The target is soluble interferon alpha/beta receptor OPG204 from Acanthomorphata, or possibly one domain of it.

Target sequence: MCSSVSQDDSPKIFGPRYVRIKAHPGEQLFLHCEAFANPKDVTLIYWLVNGSFPEDLLCSDRIVESEESTLDNGAVLQRSLMLKNVTSEDFKSNFTCVVTNAAGMTQKNILLVARGKKRKHFTSRQ

The starting design is a helical minibinder of 65 residues: LSELLKKIAKTSDNEFHPVVFAFAQEQVDKVSDEEIEKEVKKQFPNNKVRQKILIRMFRKVRAFQ

Backbone model:
Amino acid sequence: MCSSVSQDDSPKIFGPRYVRIKAHPGEQLFLHCEAFANPKDVTLIYWLVNGSFPEDLLCSDRIVESEESTLDNGAVLQRSLMLKNVTSEDFKSNFTCVVTNAAGMTQKNILLVARGKKRKHFTSRQ
Amino acid sequence: LSELLKKIAKTSDNEFHPVVFAFAQEQVDKVSDEEIEKEVKKQFPNNKVRQKILIRMFRKVRAFQ
């Protein structure tokens, strides 16, 4: 790895940009987003569901964006998205955390992956 | 305010965030939260996402100062 002085003014989101999370229908699920924030700059962090704000969804009380919080004396911004209960539609949805500052924008995309049968005893067809 | 938002409405998606940031920093001391909420609904009637980004940016810039 060759390290040199570099300017990376775009926001940084902790962890991978594309995440697949295993989930079971009906469970409560929290999606987490943490980003580096320079305390001297304005940084915005928010969630979208299929390109819309959660508060604009028809059943808006099921998917709730947390209040923004800060860690490490303002160096880290945090905002979570709560799904009160995972539905079948959620496995077809894209959950996006967006972080922006004056220099640019970074996104974290989460897809839910259904795990097989969990709560029902699967009986043989025979 | 209205003329500046009309200009932002013509901005491509690639340039939207930096333009909105600069706009909010310039206007935060001149425009109330109620005024910006009203005006963005007028200028972006079919784009609730842009409305809310502008509103959230305005609030964030105001709180930062």
């Amino acid at each position: 790895m060759c390290s040199s002085v570099s300017q990376d003014d775009s926001p940084k989101i902790f962890g991978p940009r594309y995440v697949r999370i295993k989930a079971h229908p009906g469970e409560q699920l929290f999606l987490h987003c943490e980003a580096f924030a320079n305390p001297k700059d304005v940084t915005l962090i928010y969630w979208l569901v299929n390109g819309s704000f959660p508060e604009d969804l028809l059943c808006s009380d099921r998917i709730v964006e947390s209040e923004e919080s800060t860690l490490d004396n303002g160096a880290v911004l945090q905002r979570s998205l709560m799904l009160k209960n995972v539905t079948s539609e959620d496995f077809k949805s894209n959950f996006t955390c967006v972080v922006t500052n004056a220099a640019g924008m970074t996104q974290k995309n989460i897809l839910l992956v259904a795990r097989g049968k969990k709560r029902k005893h699967f009986t043989s067809r025979q | 305010l209205s003329e500046l938002l009309k200009k932002i409405a013509k901005t491509s998606d690639n340039e939207f965030h930096p333009v909105v940031f600069a706009f909010a920093q310039e206007q935060v001391d001149k425009v109330s939260d109620e005024e910006i909420e009203k005006e963005v609904k007028k200028q972006f009637p079919n784009n609730k996402v842009r409305q809310k980004i502008l509103i959230r940016m305005f609030r964030k810039v105001r709180a930062f100062q």

The site spans several target strands and nearby loops. Val42, Leu44, Tyr46, Phe53, Thr100 and Ala102 offer a largely nonpolar surface, while Glu55, Asp56, Glu65 and Glu68 supply negative charge. The binder meets it with its second and fourth helices. All structures and binding effects here come from a model's assessment of the interface, not from experiment.

Trial 1 makes F21W in the starting design's second helix, where Phe21 rests against target Val42 and Ala102. Predicted binding is stronger, and this becomes the current lead. Trp21 keeps those contacts, reaches target Thr43, Leu44, Thr100 and Asn101, and hydrogen-bonds to Thr100 and the Asn101 backbone. The larger ring probably fills the space better, and it brings an NH donor that phenylalanine lacks.

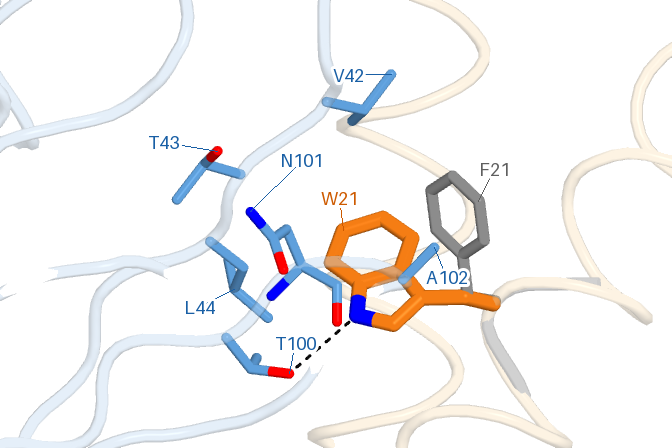
F21W, with the old side chain gray, the new one orange, and target residues including Val42, Thr100 and Asn101 blue. Dashes in these pictures mark polar contacts in a single prediction; the description keeps to bonds found in a majority of the models.

Trial 2 tries R56Y in the fourth helix. Binder Arg56 touches target Leu44 and Phe53 and forms salt bridges with Glu55 and Glu65, though it lies near the like-charged Arg79. The change is predicted to be deleterious and is dropped. The tyrosine hydrogen-bonds to target Glu68, Arg79 and the Ile45 backbone, but the salt bridges vanish, as does the bond from binder His17 to target Tyr46. The new bonds apparently cannot repay those losses.

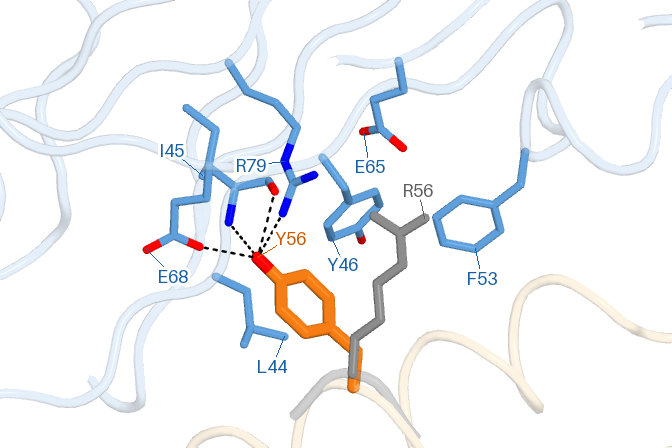
R56Y beside target Tyr46, Glu55, Glu65, Glu68 and Arg79.

In trial 3, W21I replaces the tryptophan lying between target Val42 and Thr100. Predicted binding is weaker, so Trp21 stays. Isoleucine reaches only target Asn101 and Ala102 and makes no hydrogen bonds, suggesting that hydrophobicity alone is not enough here.

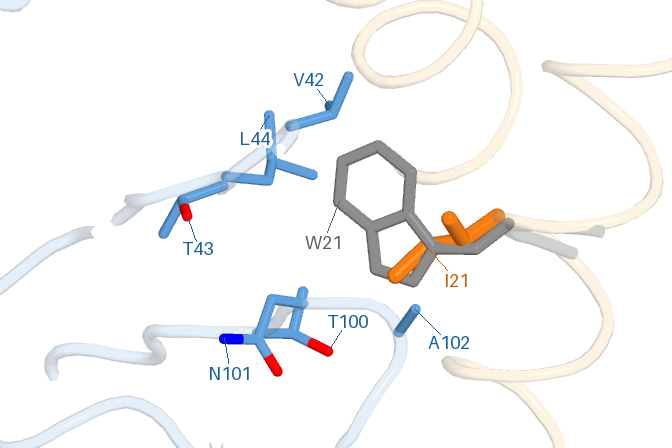
W21I among target Val42, Thr100, Asn101 and Ala102.

Trial 4 combines H17L/K52W/K60R. Binder His17 hydrogen-bonds to target Tyr46, Lys52 pairs with target Glu55 and Asp56, and Lys60 engages target Glu68, Leu44 and the Thr43 backbone. The result is a far poorer predicted binder and is discarded. The model cannot place it reliably, so there are no new contacts to interpret. Disturbing several polar anchors at once may be responsible, but no single change can be blamed.

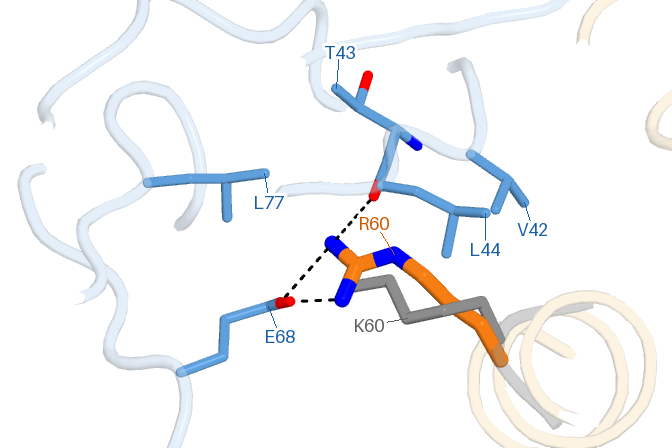
K60R near target Thr43, Leu44 and Glu68.

Trial 5 makes W21M/V49F/M57L. Binder Trp21 is bonded to target Thr100 and Asn101, Val49 leans on target Phe53, and Met57 grazes target Leu44 and Thr100. Predicted binding is greatly reduced, and the current lead stands. Met21 loses the tryptophan's hydrogen bonds, Phe49 adds target Leu48, and Leu57 remains marginal. Binder His17 also releases target Tyr46 and Thr100. A loosened second helix is a plausible cause, though this trial cannot separate the changes.

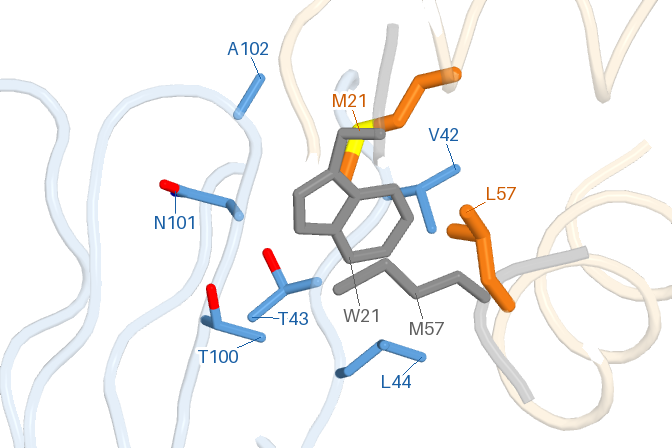
W21M and M57L with target Val42, Leu44, Thr100 and Asn101.

Trial 6 applies I53V/R56E/M57N to the fourth helix. Binder Ile53 sits against target Tyr46 and Phe53, Arg56 bridges target Glu55 and Glu65, and Met57 skims target Leu44. Predicted binding is much weaker, and none of these is kept. Val53 loses target Phe53, Asn57 makes little contact, and Glu56 forms no salt bridges. Hydrogen bonds to target Tyr46 and Thr100 also disappear. Putting an acid near the target's acids probably hurts, although its share is not isolated.

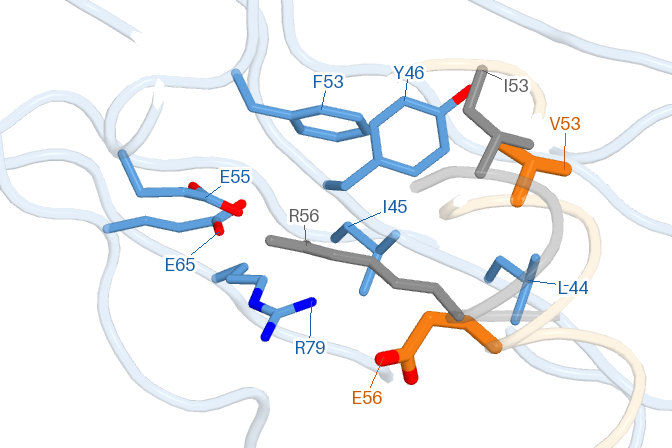
R56E and I53V near target Tyr46, Phe53, Glu55 and Glu65.

Trial 7 tests V49T, at the valine touching target Phe53. Predicted binding is essentially unchanged, so the current lead retains valine. Threonine keeps that contact, adds target Leu48 and hydrogen-bonds to the target Gly51 backbone. The bond may only offset the cost of taking water away from the hydroxyl.

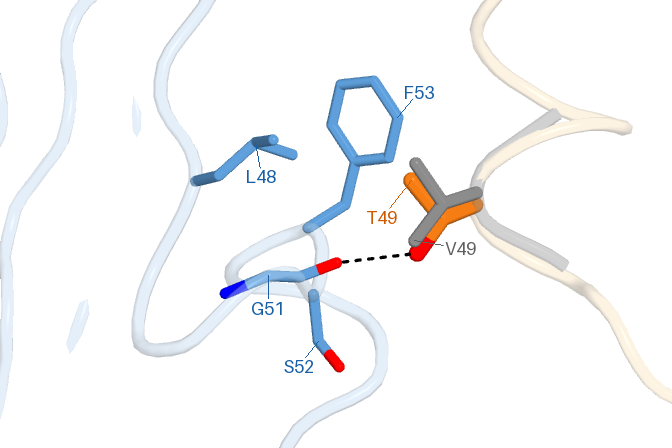
V49T beside target Leu48, Gly51 and Phe53.

In trial 8, F64H alters a ring near the binder's C terminus that covers target Lys40, Asp41 and Val42. The change is predicted to be neutral and is not adopted. Histidine still touches Lys40 and Val42 and bonds to the Lys40 backbone, perhaps an even trade for the lost Asp41 contact.

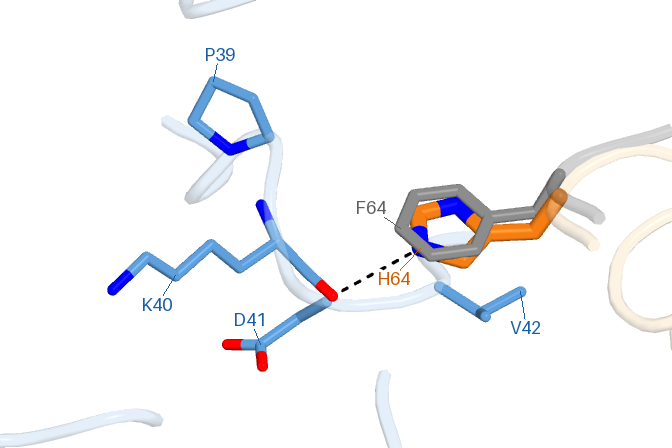
F64H at the target loop from Pro39 to Val42.

Trial 9 makes W21M alone, replacing the ring that bonds to target Thr100 and Asn101. This is a poorer predicted binder and is set aside. Methionine touches target Val42, Asn101 and Ala102 but gives up Thr43, Leu44, Thr100 and the hydrogen bonds. Like isoleucine, it seems unable to stand in for a broad ring with a donor. The milder setback suggests that the other changes in trial 5 added harm.

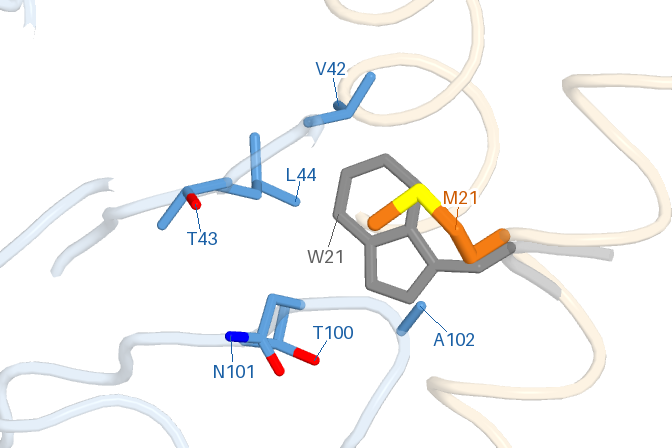
W21M among target Val42, Leu44, Thr100 and Ala102.

Trial 10 introduces K52F, where the lysine lies along target Phe53 and forms salt bridges with Glu55 and Asp56. Predicted binding is reduced, so Lys52 remains. Phenylalanine touches the same residues but cannot pair with the acids, which points to charge as the useful feature.

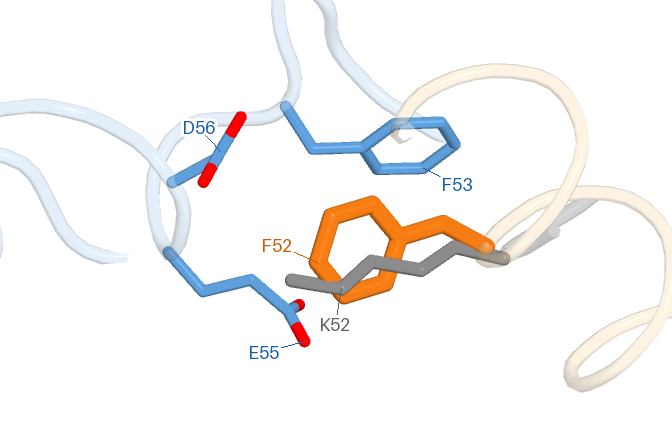
K52F facing target Phe53, Glu55 and Asp56.

Trial 11 combines L1M/V20A/V49T. Binder Leu1, at the N terminus, and Val20, in the second helix, have no lasting target contact, while Val49 touches target Phe53. Predicted binding is improved, and all three changes join Trp21 in the current lead. Thr49 again gains target Leu48 and the Gly51 backbone bond, while Met1 and Ala20 stay off the interface. Since V49T alone is neutral, the gain presumably involves one or both other changes, but the contacts do not explain it.

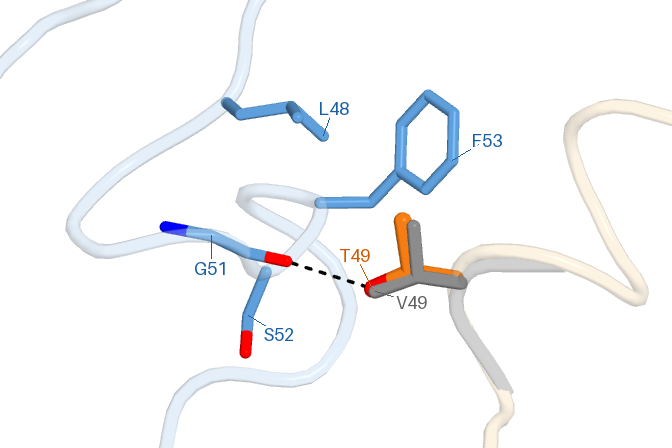
V49T with target Leu48, Gly51, Ser52 and Phe53.

Trial 12 makes F64V, shortening the side chain over target Lys40, Asp41 and Val42. Predicted binding is about the same, and Phe64 stays. Valine only brushes Val42, while binder Pro18 gains target Gly104 and binder Lys60 shifts from target Leu44 to Val42. Together with F64H, this suggests that the phenyl ring is dispensable.

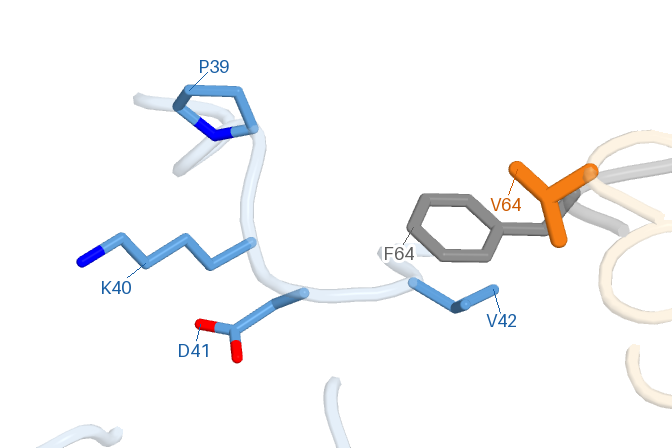
F64V beside target Lys40, Asp41 and Val42.

Trial 13 tries K6R in the first helix, where the lysine has no steady partner on the target. It is predicted to be neutral and is not kept. Arginine finds no partner either and preserves the charge, which probably explains the result.

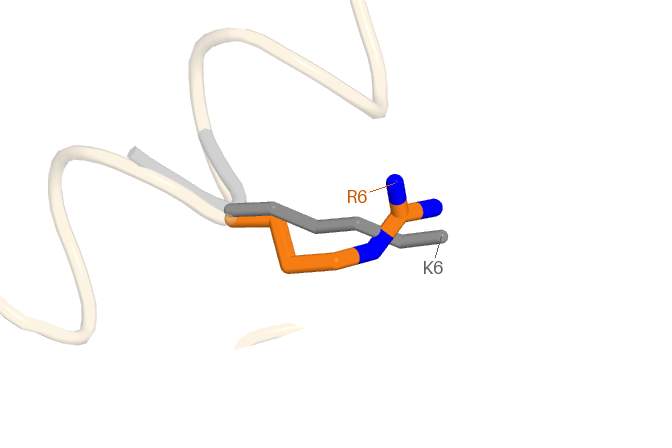
K6R, with no target residue close enough to draw.

In trial 14, K30L replaces a second-helix lysine that also sits off the interface. Predicted binding is effectively unchanged, and the current lead stands. Leucine makes no stable target contact, so charge here appears to matter little.

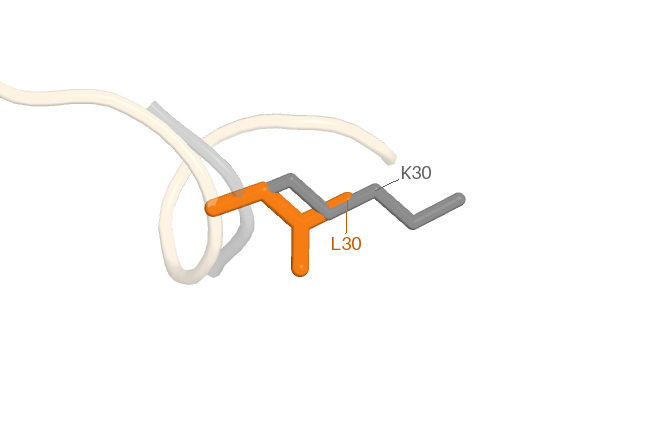
K30L, with no target residue in drawing range.

Trial 15 makes H17R/R56K/F64L. Binder His17 bonds to target Tyr46 and touches Thr100 and Met105, binder Arg56 pairs with target Glu55 and Glu65, and binder Phe64 covers the target's Lys40 loop. The combination is predicted to be strongly deleterious and is dropped. The binder docks differently: Arg17 pairs with target Glu65 near the like-charged Arg79, Lys56 turns to target Glu67, and Leu64 hardly reaches target Val42. Because position 64 tolerates other substitutions, the changes at 17 and 56 are likelier causes.

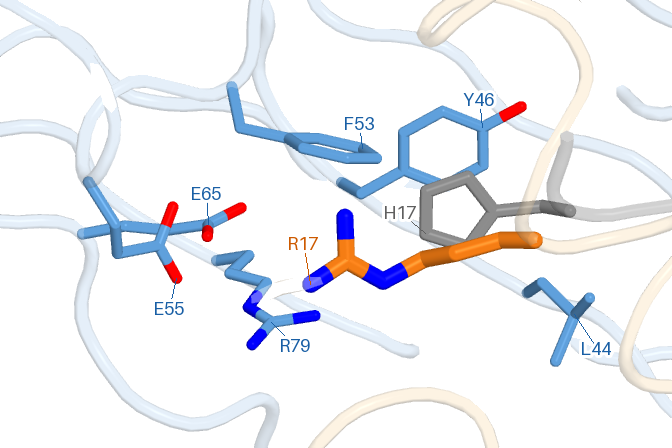
H17R, with the old binder laid onto the new pose, near target Tyr46, Glu65 and Arg79.

Trial 16 applies Q25Y/Q27M/P45S to two second-helix glutamines and a loop proline, none in regular contact with the target. Predicted binding is about the same, so the changes are left out. Only Tyr25 gains a contact, with target Val42, and it appears to add little in this combination.

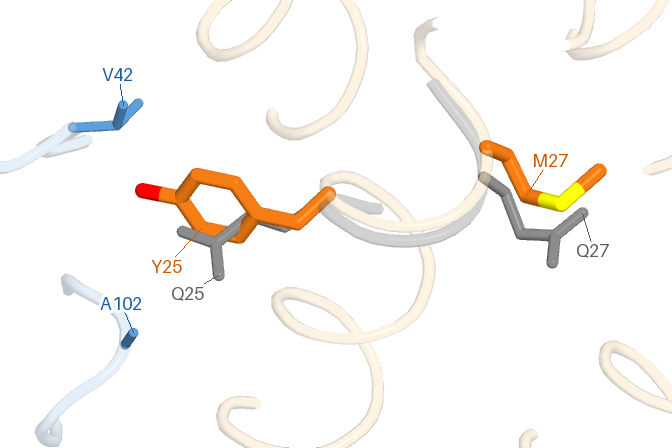
Q25Y and Q27M with target Val42 and Ala102.

The best design overall comes from trial 11. It carries L1M/V20A/F21W/V49T, has a confidently modelled interface, and is a far better predicted binder than the start.

Final sequence: MSELLKKIAKTSDNEFHPVAWAFAQEQVDKVSDEEIEKEVKKQFPNNKTRQKILIRMFRKVRAFQ

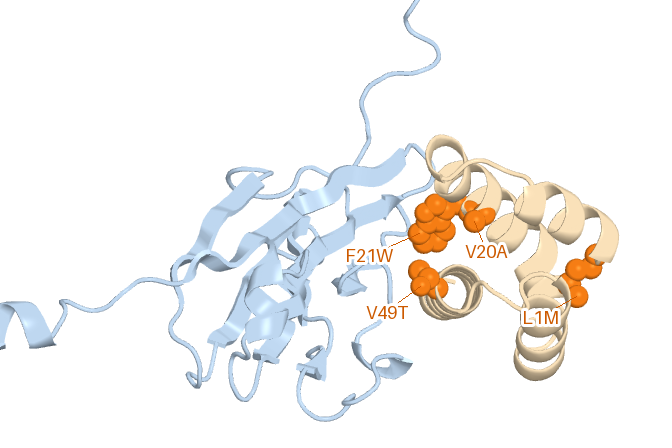
The final complex, with the target pale blue, the binder pale orange, and side chains that differ from the start as orange spheres.

For this target, the predictions favor tryptophan at binder position 21, where a broad ring spans the target from Val42 and Leu44 to Thr100 and Ala102 while also hydrogen-bonding. They also favor positive charge along the fourth helix, with Lys52 facing target Glu55 and Asp56, and Arg56 facing target Glu55 and Glu65. Binder His17, bonded to target Tyr46, Ile53, against the target's aromatic rings, and Lys60, paired with target Glu68, look worth preserving, although they are changed only in combinations. Position 49 accepts valine or threonine, position 64 accepts smaller side chains, and positions 6 and 30 are indifferent to the changes tried. The predictions argue against shrinking residue 21, trading the charge at 52 or 56 for an aromatic ring, or altering several interface anchors at once.